# Substitutions in a minibinder against an Entamoeba C2 domain-containing protein

The target is a C2 domain-containing protein from Entamoeba.

Target sequence: MVIYSVLLNIVSATDLYADITGILEAYVSFKTNRTEKQTTRQYEKSLNPFWCEEFPAVIEDGEEIIFHIKNGKSLKKSVGIASYVFSPMKIGDIRREKIPIKDVGTLTIKITCQNIEQPPYN

Starting binder: NELEEELEELEEYLRDAEEYERELKRKKREFEKRGDEETADDVEEVLEQVRKEKRRARRKIEEIRRKQ

Computed backbone of the complex, before any changes:
């Protein structure tokens, strides 16, 4: 099984508006099969947060990565979920993706492939 | 009343959006000065959405004021 070491940049989200008066401290969390949960800083008072935060991640070929968009001002409330199925990259490739967020909005990410390997047997 | 409350909420939203727009413009200029045009473009995409939302809010404010 091929695995990819990447820098995953959680760039921004747009159009996160909900019907409630829009006090958001939006943040994103994700994990992969080989990467512990990562969380952005909370972004204050915007329906269009611009985080631009990079995270090292290790992703398996074909792995589905779930991004949870949450509101830090609301007790345990999810704003939405975005799903991305990883496809192969070459070392040095940079990929930008706009991923629909379930319910409302768009998540923009950037993935930079740093290394490709096959893990040892065992 | 409900219209006065809605007007107050929209005006506060607009003030917050204007401040955020100023912050994003500063960030865009900083990325441009560092030669990071890709990130500057990312900021511009967000700015376009903020501007659209500001226009929507202004239209709603004008509409409410005409009803009063």
């Amino acid at each position: 099984m091929v695995i990819y070491s990447v820098l995953l940049n959680i760039v921004s989200a747009t159009d996160l508006y909900a019907d409630i008066t829009g006090i958001l401290e939006a943040y994103v969390s994700f994990k992969t099969n080989r990467t512990e949960k990562q969380t952005t800083r909370q972004y204050e008072k915007s329906l269009n947060p611009f985080w631009c935060e990079e995270f090292p991640a290790v992703i398996e070929d074909g792995e589905e990565i779930i991004f949870h968009i949450k509101n830090g001002k609301s007790l345990k409330k999810s704003v939405g979920i975005a799903s991305y199925v990883f496809s192969p990259m070459k070392i040095g490739d940079i990929r930008r993706e706009k991923i629909p967020i379930k319910d409302v909005g768009t998540l923009t990410i950037k993935i930079t492939c740093q290394n490709i390997e096959q893990p040892p047997y065992n | 009343n409900e219209l006065e409350e809605e007007l107050e909420e929209l005006e506060e939203y607009l003030r917050d959006a204007e401040e955020y727009e100023r912050e994003l413009k500063r960030k865009k200029r900083e990325f441009e000065k560092r030669g990071d045009e890709e990130t500057a473009d990312d900021v511009e995409e967000v700015l376009e959405q903020v501007r659209k939302e500001k226009r929507r809010a202004r239209r709603k404010i004008e509409e409410i004021r005409r009803k009063q």

Every structure and binding outcome here is a prediction from a modeled interface, not a measurement.

## Mutant 1

Does Asp42→Ala with Glu53→Phe make a better binder than the template, initially the starting design? No, it is predicted to be far poorer. Both sit on helix 2, where Asp42 touches target Val11 and forms a salt bridge with Arg96, and Glu53 touches target Leu47 and hydrogen-bonds to Asn48. Neither replacement can make those polar bonds, and the mutant cannot be docked reliably.

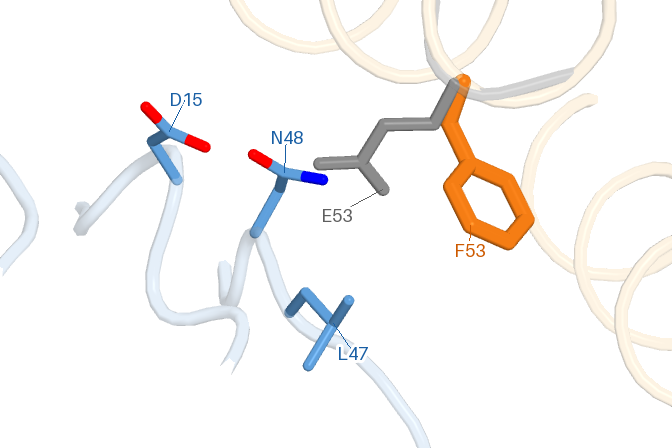
Glu53→Phe overlaid on the template's pose near target Asp15, Leu47 and Asn48, with the old side chain gray, the new one orange and target residues blue. Only one of the repeated predictions is pictured each time, with dashes for its possible hydrogen bonds; the text follows the consensus of the predictions, so the two can differ.

## Mutant 2

Is Asp16→His with Glu45→Lys a help, a hindrance or neither? A hindrance to predicted binding. Position 16, on helix 1, only grazes target Lys45 either way. Binder Glu45, on helix 2, pairs with target Arg96 and Lys98, whereas lysine puts positive charge beside Lys98. That reversal is the likelier cause.

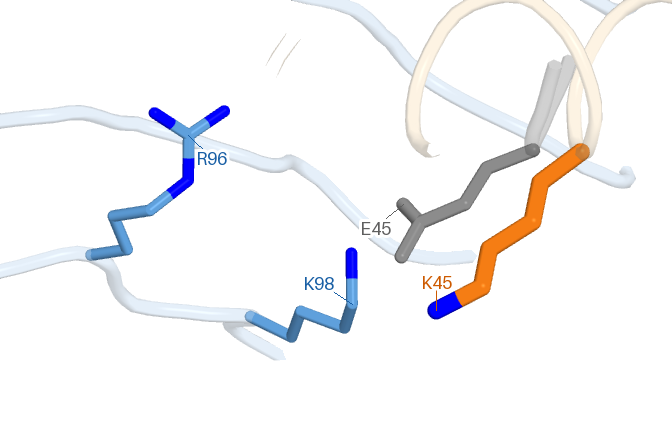
Glu45→Lys with target Arg96 and Lys98.

## Mutant 3

Does Lys28→Arg improve or spoil binding? It is predicted to do neither. This helix 1 position keeps its charge and makes no lasting target contact with either side chain.

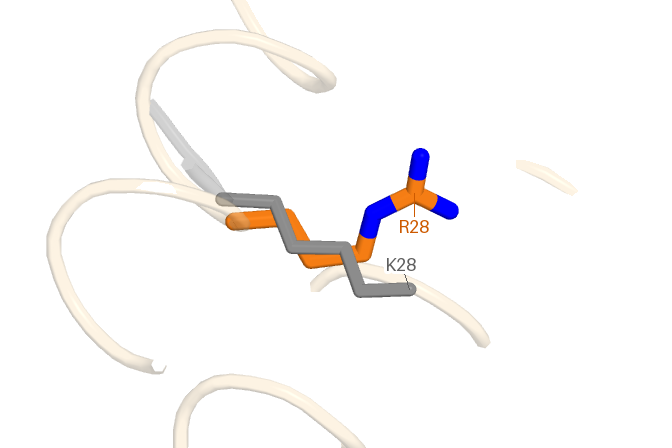
Lys28→Arg, with no target residue close enough to draw.

## Mutant 4

Are Tyr13→Ala, Glu38→Ala and Asp42→Asn together expected to enhance or reduce affinity? To reduce it sharply. In the template, Tyr13 rests on target Leu47, Glu38 brushes Lys110 and Asp42 pairs with Arg96. The mutant has no dependable pose. Losing acids beside basic target residues may matter, but no substitution is isolated.

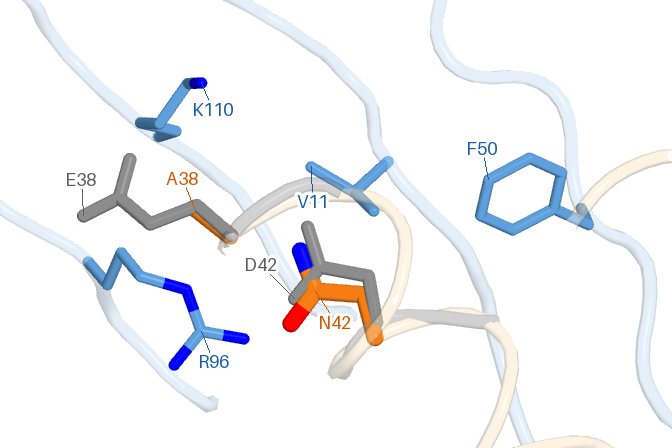
Asp42→Asn and Glu38→Ala overlaid on the template's pose near target Val11, Phe50, Arg96 and Lys110.

## Mutant 5

Should a mutant with Tyr13→Phe, Asp16→Glu and Leu24→Gln keep, gain or lose binding? It is predicted to lose some. Along helix 1, position 13 leaves target Leu47, and position 16 trades a faint contact with Lys45 for one with Ile23. Leu24 packs against target Phe50, which polar Gln24 hardly reaches. Poorer cover of that ring is a plausible cause, although binder Thr39 now leans on it.

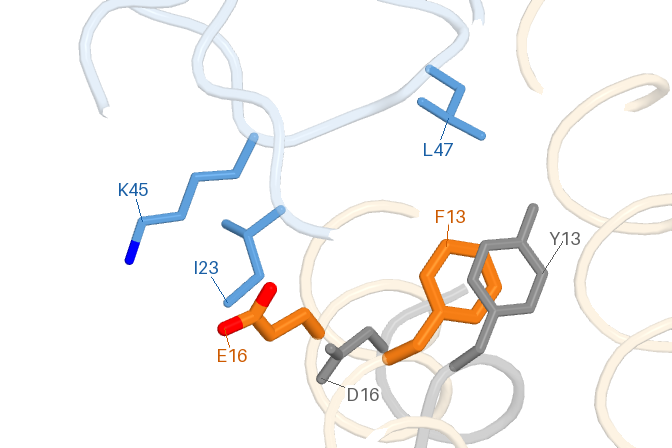
Asp16→Glu and Tyr13→Phe with target Ile23, Lys45 and Leu47.

## Mutant 6

Do Thr39→Arg, Asp42→Leu and Glu45→Lys give a better binder? No, the prediction is far poorer, with no trustworthy pose. Thr39 only skims target Phe50 and Cys52, but Asp42 and Glu45 supply the salt bridges to target Arg96 and Lys98. Removing both acids and adding two positive charges probably repels this basic patch.

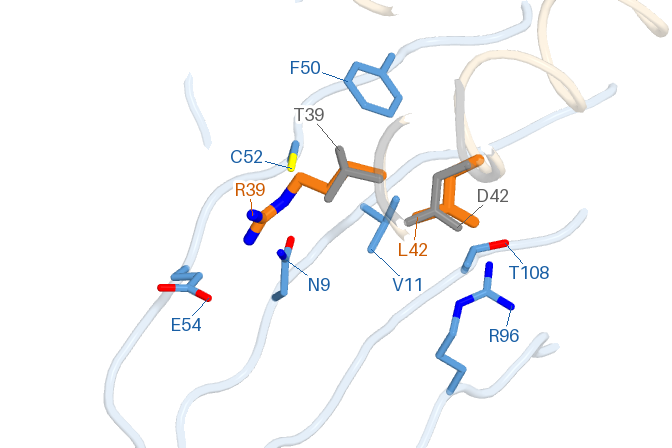
Asp42→Leu and Thr39→Arg overlaid on the template's pose near target Val11, Phe50, Cys52 and Arg96.

## Mutant 7

Does Gln49→Ala help or hinder? It helps predicted binding, and the mutant becomes the template. On helix 2, alanine touches target Thr14 and Asn48 just as glutamine does. The unchanged partners leave the gain unexplained, though a methyl group may fit here without the cost of immobilizing a long polar side chain.

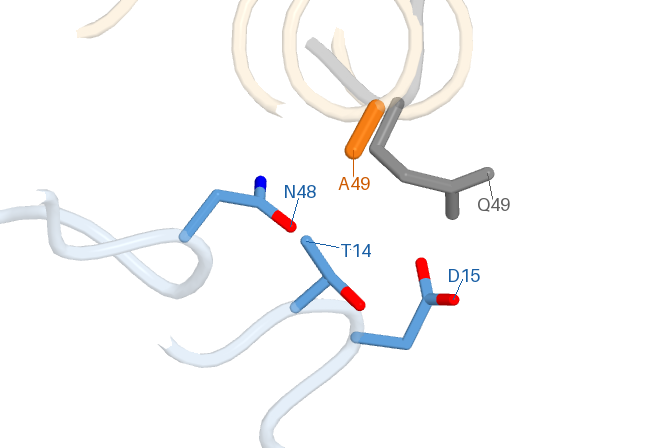
Gln49→Ala with target Thr14, Asp15 and Asn48.

## Mutant 8

Does Tyr20→Val with Glu53→Leu improve or spoil binding? It is predicted to spoil it badly. Tyr20 reaches from helix 1 to hydrogen-bond with the backbone of target Asn48 and Phe50. Valine touches target Lys45 and Ser46 but cannot replace those bonds. Position 53 touches target Leu47 either way, so suspicion falls on position 20.

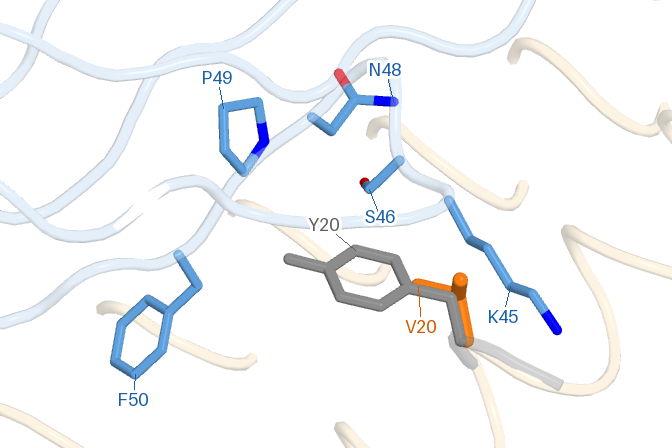
Tyr20→Val with target Lys45, Ser46, Asn48, Pro49 and Phe50.

## Mutant 9

Is Glu38→Tyr with Val43→Tyr expected to raise or lower affinity? To lower it greatly. In this template, Glu38 forms a salt bridge with target Arg96, and Val43, also on helix 2, sits against target Phe50. Two bulky rings may crowd the interface, but the mutant's placement is too uncertain to tell.

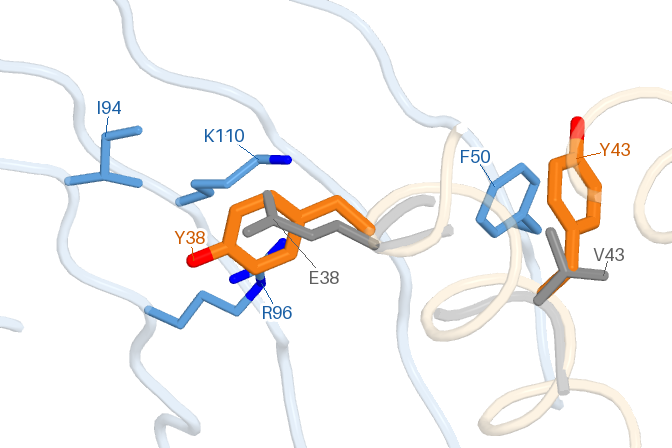
Glu38→Tyr and Val43→Tyr overlaid on the template's pose near target Phe50, Ile94, Arg96 and Lys110.

## Mutant 10

Should Glu9→Lys, Tyr20→His and Glu38→Gly together keep, gain or lose binding? A gain is predicted, and all three enter the template. Lys9, on helix 1, settles against target Thr21, which glutamate only grazes. His20 gives up tyrosine's backbone bonds but hydrogen-bonds to target Tyr43 and Ser46 and packs against Tyr43, so a smaller polar ring seems to suit this loop.

Gly38 loses the bridge to target Arg96, while binder Asp42 gains one to Lys110. Binder Asp16 also loses a bridge to target Lys45. The credit cannot be divided among the substitutions.

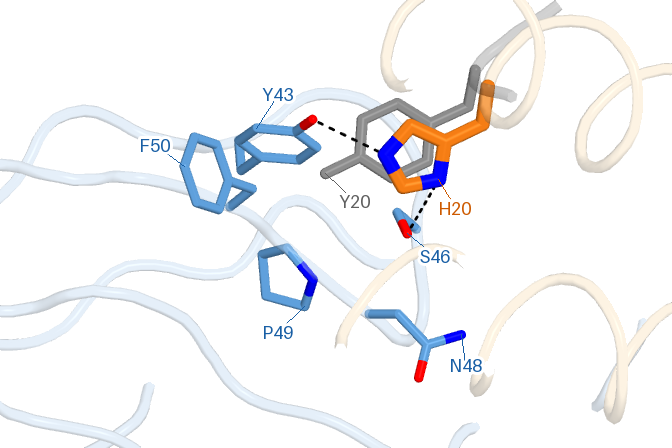
Tyr20→His with target Tyr43, Ser46, Asn48, Pro49 and Phe50.

## Mutant 11

Does Gly38→Glu with Val43→Thr beat the template? No, it is predicted to bind far worse. The restored glutamate finds no stable partner, and threonine still touches target Phe50. The contacts explain little, though threonine swaps a methyl for a hydroxyl, which may suit an aromatic neighbor poorly.

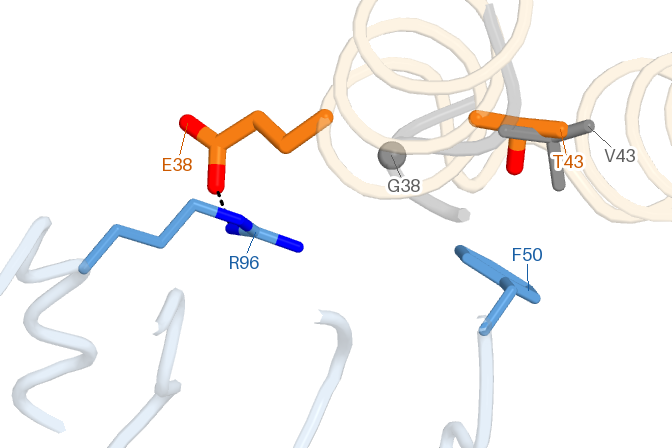
Gly38→Glu and Val43→Thr with target Phe50 and Arg96.

## Mutant 12

Is Glu53→Leu alone a help or a hindrance? Neither, by prediction, so glutamate stays. Leucine exchanges the hydrogen bond to target Asn48 for nonpolar contact with Ile20 and Leu47, apparently an even trade. Meanwhile binder Leu10 meets target Thr21, and binder Tyr13 leaves Leu47. This tolerance strengthens the case against Val20 in mutant 8.

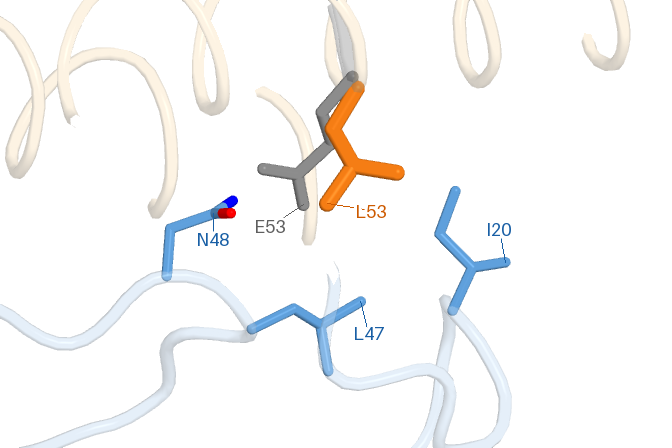
Glu53→Leu with target Ile20, Leu47 and Asn48.

## Mutant 13

Does Val46→Leu with Glu53→Val improve or spoil binding? It is predicted to spoil it. On helix 2, Val46 touches target Asn48, and leucine also reaches Ser12, Thr14 and Phe50. Val53 touches target Leu47 but cannot hydrogen-bond to Asn48. The salt bridges rearrange, with binder Glu45 losing target Arg96 and Asp42 moving from Lys110 to Lys98. The larger leucine may therefore displace the helix despite its extra contacts.

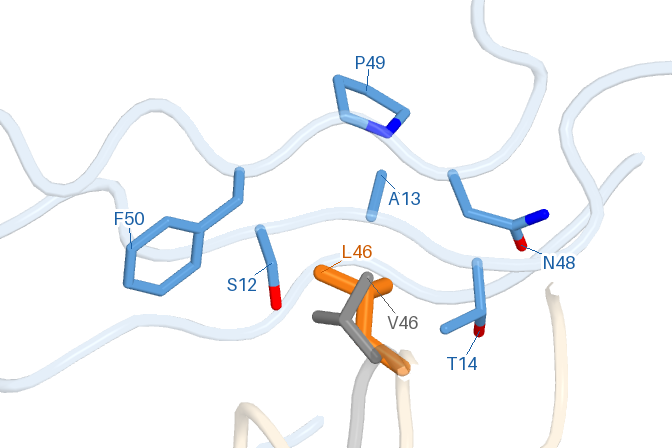
Val46→Leu with target Ser12, Ala13, Thr14, Asn48, Pro49 and Phe50.

## Mutant 14

Is Tyr13→Ala with Arg29→Ala expected to enhance or reduce affinity? To enhance it, and both join the template. Tyr13 lies against target Ile20 and Leu47, while Ala13 makes no steady contact, nor does position 29 before or after. The contacts do not explain the gain, though alanine may stabilize helix 1. Tyr13 is evidently dispensable here, which hints that the other substitutions are the problem in mutant 4.

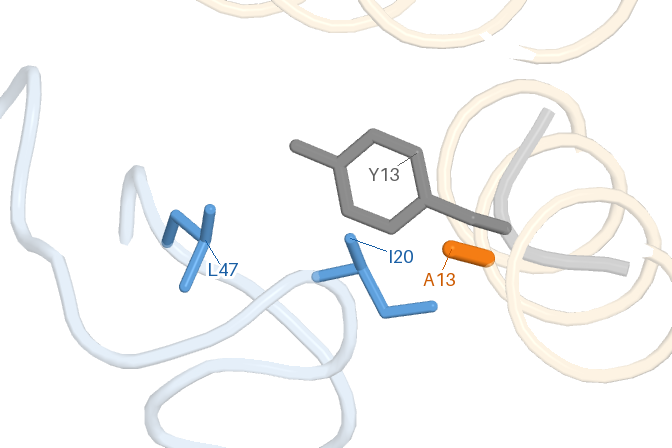
Tyr13→Ala with target Ile20 and Leu47.

## Mutant 15

Should Ala13→Arg, His20→Leu and Ala49→Arg together keep, gain or lose binding? A large loss is predicted. Position 13 stays clear of the target. Leu20 still touches target Tyr43 but forfeits both of histidine's hydrogen bonds. Arg49 adds a salt bridge to target Asp15, yet binder Val50 loses target Asn48 and the bridges to the basic patch reshuffle. Lost hydrogen bonding and crowding at 49 could both contribute.

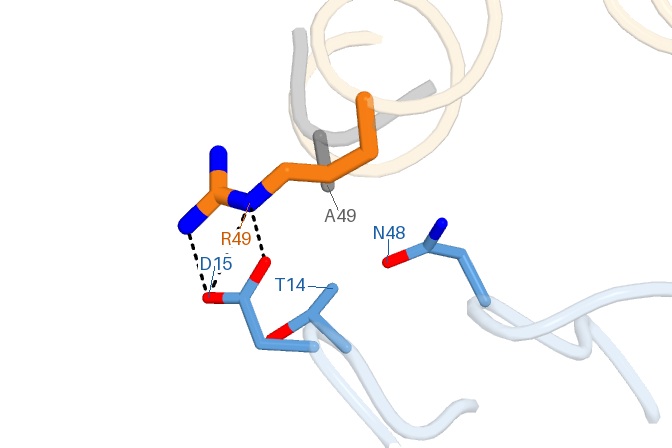
Ala49→Arg with target Thr14, Asp15 and Asn48.

## Mutant 16

Does Glu53→Leu with Arg66→Ala make a better binder? No, it is predicted to be on par, and neither is kept. Leucine again gives up the hydrogen bond to target Asn48 and lies against Ile20 and Leu47. Position 66, at the end of helix 2, has no persistent target contact in either form.

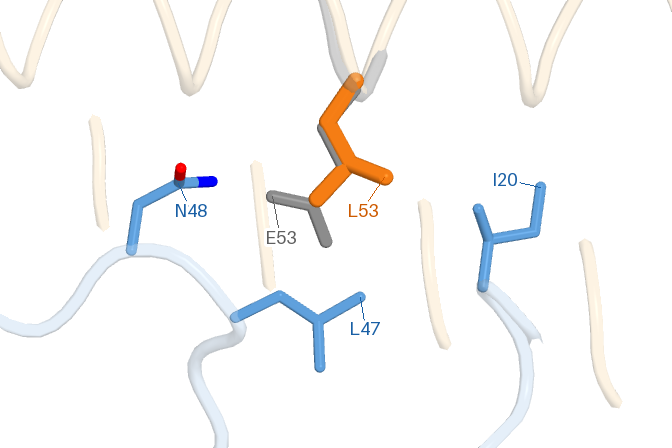
Glu53→Leu with target Ile20, Leu47 and Asn48.

## Mutant 17

Do Ala13→Asn, Phe31→Arg and Val43→Pro help or hinder? They severely hinder predicted binding, leaving no credible pose. Ala13 has no steady partner, but Phe31 and Val43 enclose target Phe50 from the two helices. Arginine brings charge into that nonpolar cluster, and proline probably distorts helix 2.

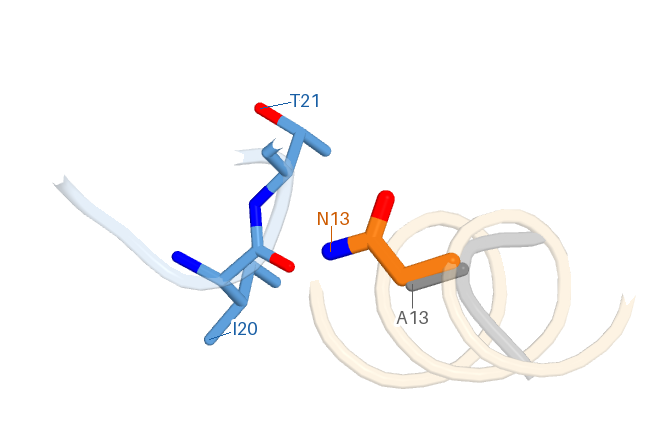
Ala13→Asn overlaid on the template's pose near target Ile20 and Thr21.

## Mutant 18

Does Glu45→Gln with Ala49→Asn improve or spoil binding? It is predicted to spoil it severely. Neutral Gln45 loses the salt bridges to target Arg96 and Lys98. Asn49 makes hydrogen bonds to target Asp15 and Asn48, but binder Lys52 and Val50, respectively, lose hold of those residues. Binder Asp36 and Asp42 find new bridges to the basic patch, apparently too little to offset the lost charge and added bulk.

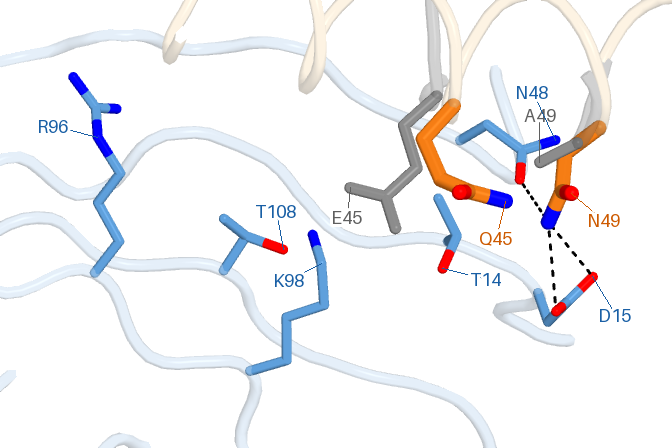
Ala49→Asn and Glu45→Gln with target Thr14, Asp15, Asn48, Arg96, Lys98 and Thr108.

## Mutant 19

Is Glu23→Arg expected to enhance or reduce affinity? Neither, so the template stands. This helix 1 position brushes target Tyr43 as glutamate and target Glu44 as arginine, probably too lightly for its charge to matter.

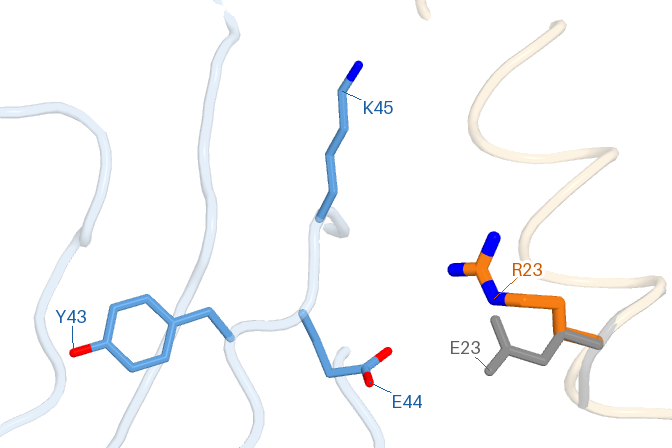
Glu23→Arg with target Tyr43, Glu44 and Lys45.

## What the predictions favor

The best design is mutant 14, carrying Glu9→Lys, Tyr13→Ala, Tyr20→His, Arg29→Ala, Glu38→Gly and Gln49→Ala. Its interface is modeled with confidence, and it is predicted to bind far better than the starting design.

Final binder: NELEEELEKLEEALRDAEEHERELKRKKAEFEKRGDEGTADDVEEVLEAVRKEKRRARRKIEEIRRKQ

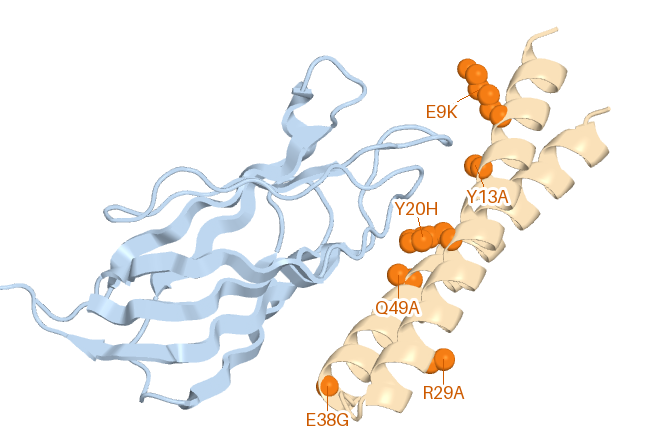
The final complex, with the target pale blue, the binder pale orange and side chains that differ from the start as orange spheres.

The predictions favor acids at binder positions 42 and 45, facing Arg96, Lys98 and Lys110 on the target's strands. Target Phe50, in a loop, is covered by binder Leu24, Lys27, Phe31 and Val43, and nonpolar side chains appear preferable at 24, 31 and 43. Position 20 suits a ring that can hydrogen-bond to that loop, such as histidine or tyrosine.

Near target Thr14 and Asn48, compact side chains fare best: alanine at binder position 49, flanked by Val46 and Val50, with Lys52 reaching target Asp15. Binder position 53 accepts glutamate or leucine, and position 13 needs no large side chain.

The changes to avoid are removing or reversing the charges at 42 and 45, disturbing the cluster around target Phe50, placing an aliphatic residue at 20, and enlarging 46 or 49. These warnings rest mostly on combined substitutions, so each is an inference. Added contacts alone do not ensure better predicted binding.